A tryptophan on a beta strand, surrounded by hydrophobic residues from nearby loops and a helix, marks this site on CheW from Cyanophyceae. The binder is a nanobody, numbered sequentially along its chain. Every structure here is predicted, and every binding outcome is computed from those models rather than measured.

Target sequence: MTTQPTSPSVRSQHFLRFALSPSTQTMLATDRITEILNLNPQQIIPLPDVFPEVVGVLNWRGEVLWLVDLSYLLGTEPLFHQLESGSYNALVVQHPQGMIGLVINQISQSFWCNPAEIQLLSATQRTTKLSQCLQGYWSTPEGETIWVLDSDAVVNVLHSRSQVTLKRSTN

Starting nanobody: QVQLAESGGGLVQPGGSLRLSCSASGGISSIIAVGWYRQAPGKQRELVASIYIGFFSGTNYADSVKGRFTISRDNVEKRVYLEMNNLKPEDTAVYYCNAVKFGSEYWGQGTQVTVSS

The tryptophan is the target's Trp66, and the nanobody's CDR2 meets it with Tyr52, Phe55 and Phe56. Phe102 in CDR3 lies on a neighbouring patch, while Ser29 in CDR1 forms a backbone hydrogen bond with the target's Val64. Each design makes one replacement in the reference, the best nanobody so far, and is compared with it.

## Ile32Pro

Ile32Pro in CDR1 is predicted to weaken binding. The isoleucine only grazes the target's Leu47, Val57 and Val64, yet with proline the model finds no reliable pose. Proline restricts the backbone and removes its amide hydrogen, so the cost may lie in the shape of the loop.

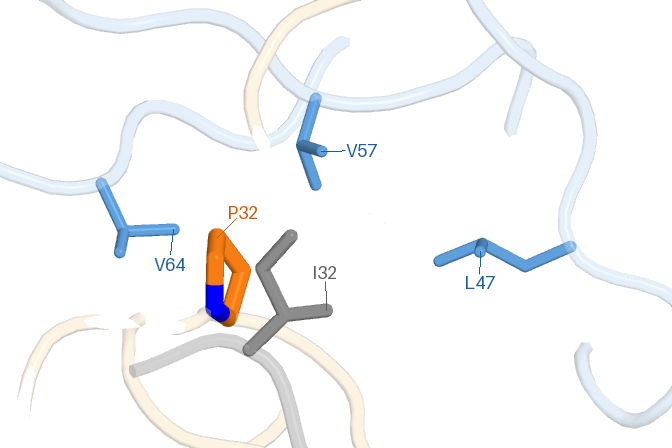
Ile32Pro beside the target's Leu47, Val57 and Val64, with the old side chain gray, the new one orange and target residues blue. Each close-up shows one of several predicted models, with close polar atoms joined by dashes; only those that persist from model to model count as bonds in the text.

## Lys101Gly

Lys101Gly in CDR3 comes out ahead in the prediction and becomes the reference. Neither residue touches the target consistently, so contacts do not explain the gain. An indirect effect on the neighbouring Phe102 is possible.

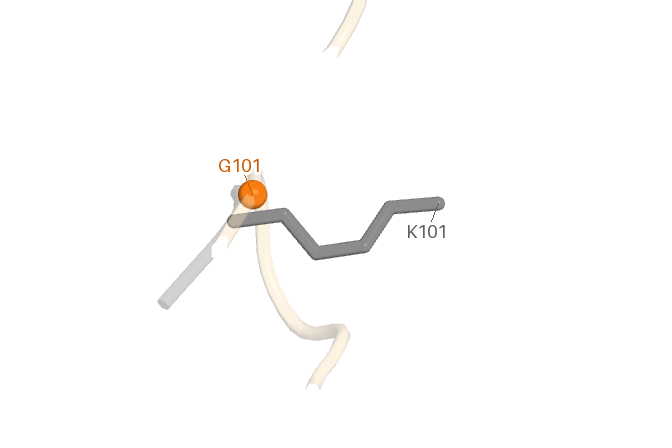
Lys101Gly, with no target residue near enough to draw.

## Tyr52Arg

Replacing CDR2's Tyr52 with arginine is predicted to diminish binding sharply. The tyrosine rests against the target's Leu47, Val50 and Trp66 and hydrogen-bonds to the backbone of Pro48. Arginine yields no dependable pose, probably because a flexible, charged side chain is a poor substitute for a ring on this nonpolar surface.

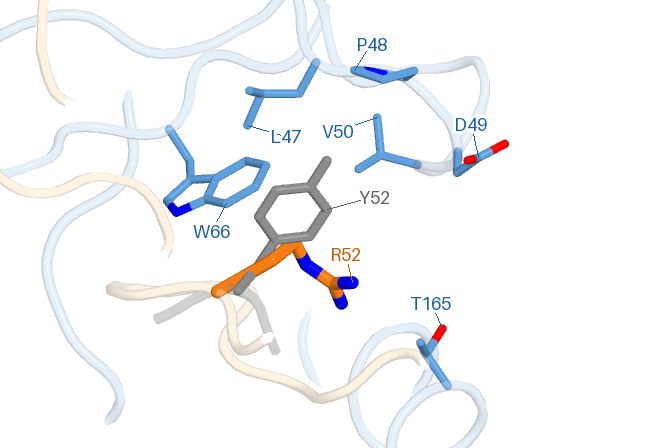
Tyr52Arg near the target's Leu47, Pro48, Val50 and Trp66.

## Tyr52Ile

With Tyr52Ile, the nanobody is predicted to bind far more weakly. Isoleucine is hydrophobic, but it lacks both the flat ring and the hydroxyl, and the model cannot place this binder with confidence. Together with arginine, it suggests that the pocket by the target's Pro48 rewards tyrosine's shape, its hydrogen bonding, or both.

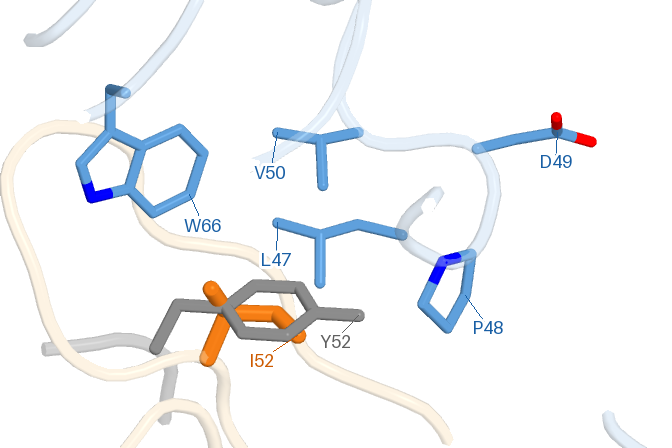
Tyr52Ile near the target's Leu47, Pro48, Val50 and Trp66.

## Phe55Lys

Phe55Lys in CDR2 is predicted to be very harmful. The phenylalanine lies among the target's Trp66, His95, Gln97, Ile100, Leu158 and Ser162, between the strands and the helix. With lysine the pose becomes uncertain, likely because aromatic packing is traded for a charge that is costly to bury.

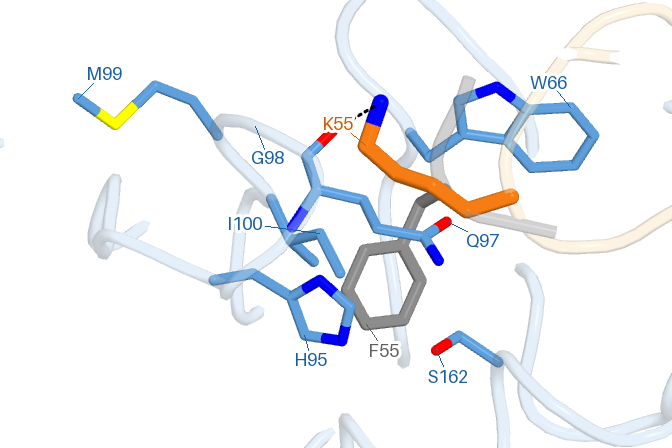
Phe55Lys with the target's Trp66, His95, Gln97, Ile100 and Ser162.

## Phe102Asp

Phe102Asp in CDR3 falls far behind in the prediction. The ring covers the target's Ile45, Val57, Leu58, Asn59 and Val64, a mostly hydrophobic patch. Aspartate, short and charged, seems unable to cover that surface, and no convincing pose emerges.

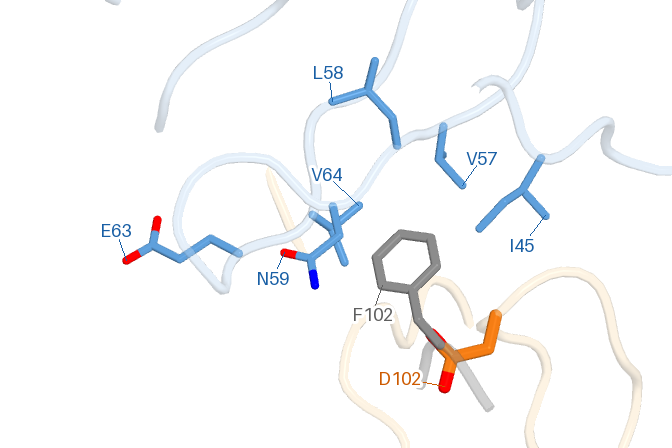
Phe102Asp with the target's Ile45, Val57, Leu58, Asn59 and Val64.

## Gly58Pro

Gly58Pro in the nanobody's CDR2 is predicted to boost binding, and the reference now carries it along with Gly101. Glycine makes no lasting contact, whereas proline packs against the target's Trp66 and Leu166. This added nonpolar contact is a plausible source of the gain.

The interface also shifts elsewhere. The binder's Phe55 reaches the target's His159, and its Ser30 forms hydrogen bonds to Asn59 and the backbone of Gly62. Its Ser29 lets go of the target's Glu63 and Val64.

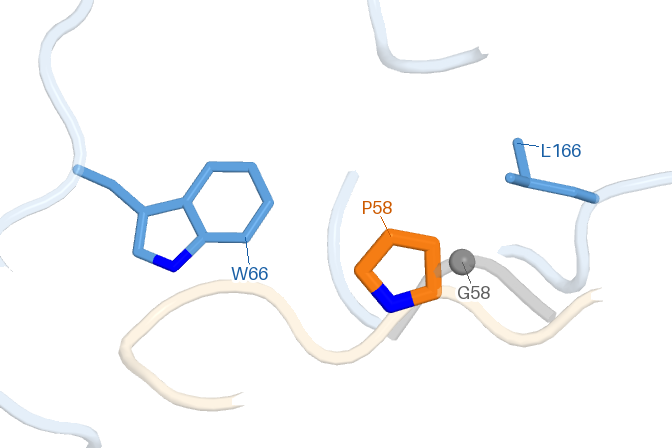
Gly58Pro next to the target's Trp66 and Leu166.

## Phe102Met

Phe102Met is predicted to weaken binding greatly. Methionine still touches the target's Ile45, Leu58, Asn59 and Val64, but it misses Val57. The hydrogen bonds from the binder's Ser30 to Asn59 and from its Ile53 backbone to Trp66 disappear, as does Phe55's contact with His159. New packing of the binder's Ile32 on Val64 and Phe55 on Gln97 evidently does not compensate. Since a nonpolar chain fares badly here as well as a charged one, the broad, rigid ring appears to matter.

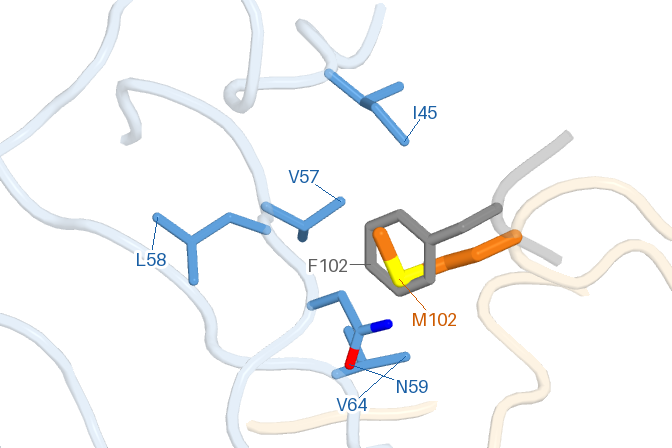
Phe102Met with the target's Ile45, Val57, Leu58, Asn59 and Val64.

## Ile31Leu

The design with Ile31Leu in CDR1 is predicted to bind more tightly and becomes the reference, keeping Pro58 and Gly101. Both side chains merely brush the target's Val64. The difference is nearby: the binder's Ser29 regains its backbone hydrogen bond with Val64, while Ser30 gives up its bonds to the target's Asn59 and Gly62. Leucine, unbranched at its beta carbon, may let the loop settle more comfortably against the strand.

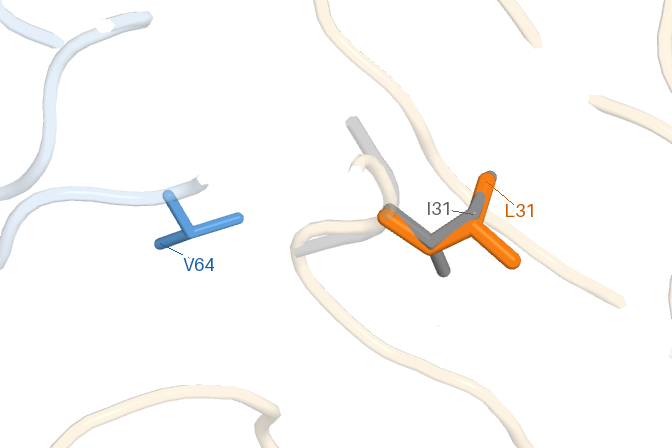
Ile31Leu beside the target's Val64.

## Ser104Gly

Ser104Gly in CDR3 leaves predicted binding about the same, so the reference keeps serine. Neither residue has a persistent contact with the target, which fits a position with little part in the interface.

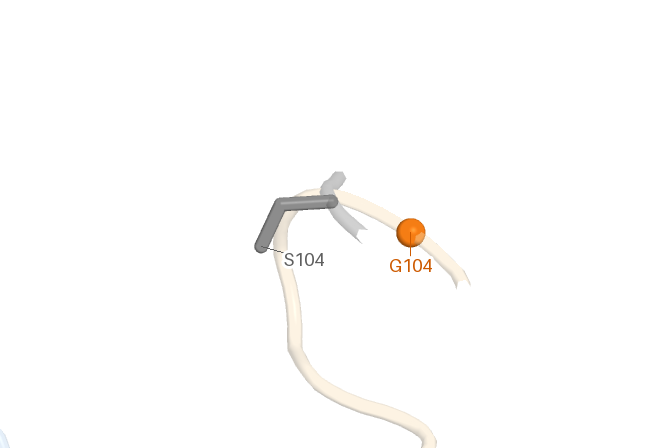
Ser104Gly, with no target residue within drawing range.

## Pro58Val

Pro58Val is predicted to be harmless but brings no clear gain, and proline stays. Valine keeps the contact with the target's Leu166 and exchanges Trp66 for Phe51. The binder's Tyr52 recovers its hydrogen bond to Pro48, and Phe55 touches Trp66 again. The even result suggests that proline's advantage over glycine does not depend on its ring.

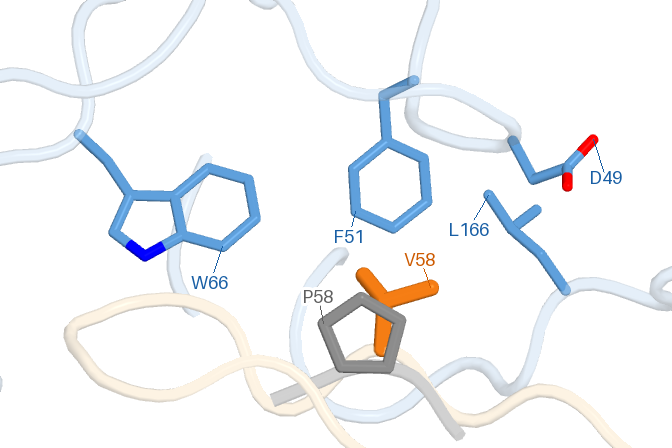
Pro58Val among the target's Phe51, Trp66 and Leu166.

## Ile32Lys

Ile32Lys comes out behind in the prediction. In this reference the isoleucine packs against the target's Val57, while lysine only skims Ile45 and Val64. The binder's Phe55 gains contact with Trp66, apparently without making up the loss. With the proline result, this points to a preference for a nonpolar side chain on an ordinary backbone.

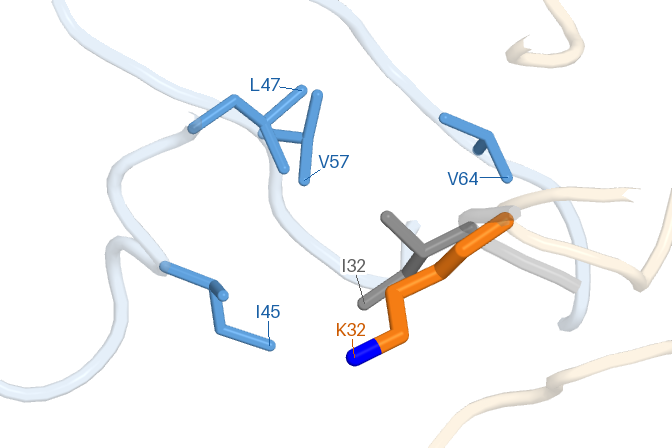
Ile32Lys near the target's Ile45, Leu47, Val57 and Val64.

## Ile53Thr

Predicted binding is essentially unchanged by Ile53Thr in CDR2, and the reference stands. This position hydrogen-bonds to the target's Trp66 through its backbone, and the smaller, more polar threonine preserves that bond.

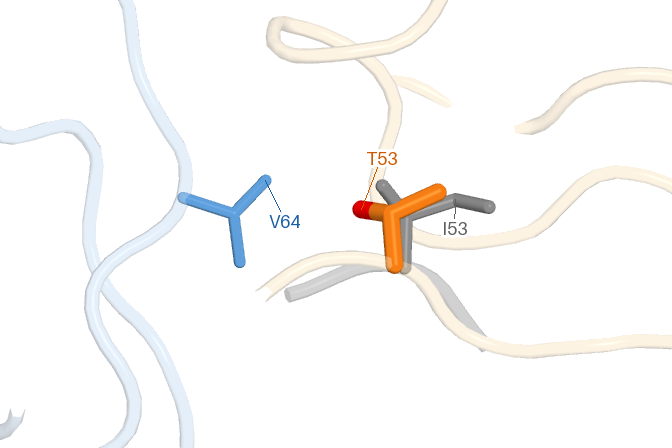
Ile53Thr near the target's Val64.

## Pro58Ile

Pro58Ile finishes level with the reference in the prediction and is not carried forward. Isoleucine retains the target's Trp66 and Leu166 and adds Val50 and Phe51. Elsewhere, the binder's Ile32 reaches Leu47, its Tyr52 bonds to Pro48 and its Phe55 meets Trp66. These extra contacts bring no evident benefit, so a modest hydrophobic side chain seems sufficient here.

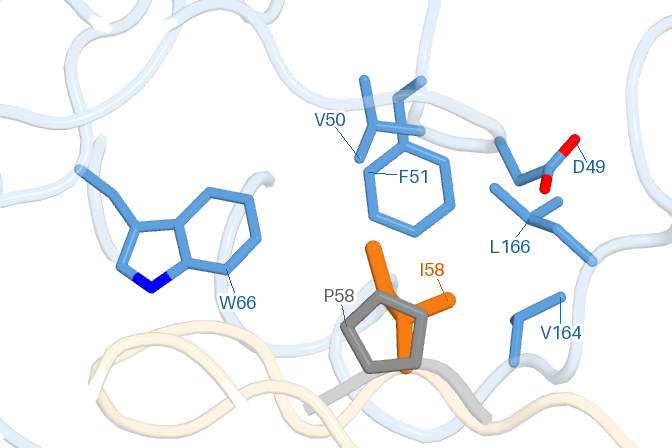
Pro58Ile among the target's Val50, Phe51, Trp66 and Leu166.

## Phe55Lys in the current reference

Phe55Lys, now combined with Leu31, Pro58 and Gly101, is again predicted to diminish binding severely. The ring has by this point shifted toward the helix, lying against the target's Gly98, Ile100, Val155, Leu158 and His159. Lysine once more leaves no trustworthy pose, suggesting that this largely nonpolar groove disfavors its charge in either arrangement.

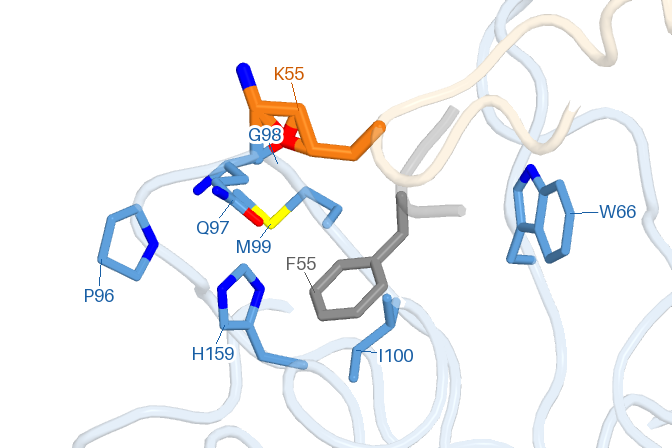
Phe55Lys near the target's Gly98, Ile100 and His159.

## Ile53Asn

Ile53Asn makes little difference to predicted binding, so isoleucine remains. Asparagine keeps the backbone hydrogen bond to the target's Trp66, as threonine does. The main chain appears to do the work at this position.

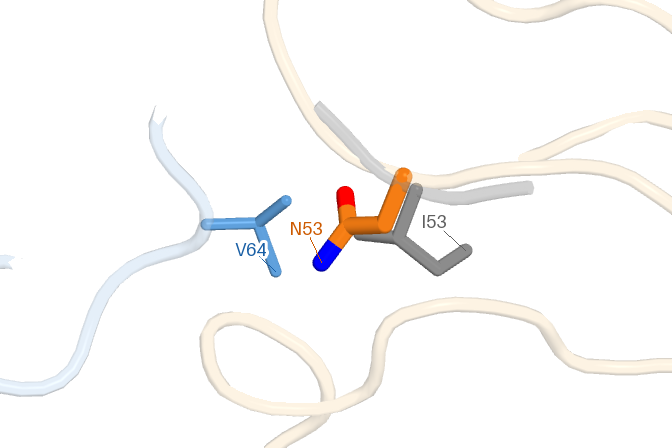
Ile53Asn near the target's Val64.

## The resulting nanobody

The best design carries Ile31Leu, Gly58Pro and Lys101Gly. It is predicted to bind much more tightly than the starting nanobody, and its interface is modelled with confidence.

Final sequence: QVQLAESGGGLVQPGGSLRLSCSASGGISSLIAVGWYRQAPGKQRELVASIYIGFFSPTNYADSVKGRFTISRDNVEKRVYLEMNNLKPEDTAVYYCNAVGFGSEYWGQGTQVTVSS

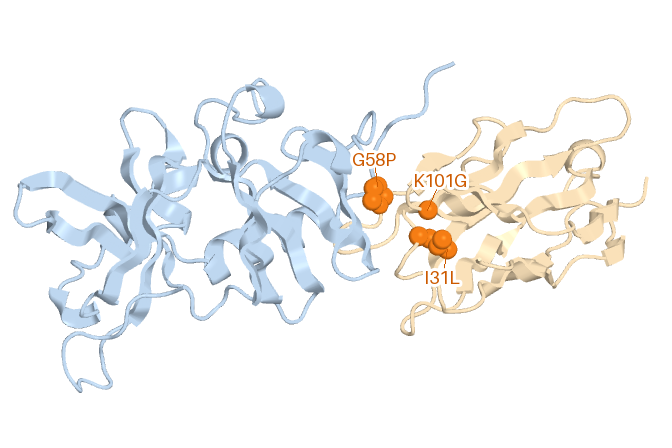
The whole complex, with the target pale blue, the nanobody pale orange and the side chains that differ from the start as orange spheres.

## What this target wants

The predictions favor aromatic side chains spread over the hydrophobic surface around the target's Trp66. The binder's Tyr52 covers Leu47, Val50 and Trp66, its Phe55 sits between Ile100 and the helix, and its Phe102 covers the patch around Ile45, Val57 and Val64. The binder's Phe56 also packs broadly, against Phe51, Trp66, Val68, Ile100, Leu158 and Ser162, though no replacement tests it.

Around these rings, the predictions favor isoleucine at binder position 32 and a nonpolar residue at 58 that reaches the target's Leu166, with proline, valine and isoleucine about equal. Leucine at 31 and glycine at 101 help, apparently indirectly. The binder's backbone hydrogen-bonds to the target's Val64 from position 29 and to Trp66 from position 53, and positions 53 and 104 tolerate the replacements tried.

The models argue against proline at binder position 32 and against the charged residues tried at 32, 52, 55 and 102. They also disfavor exchanging the ring at 52 or 102 for a nonaromatic side chain, even a hydrophobic one.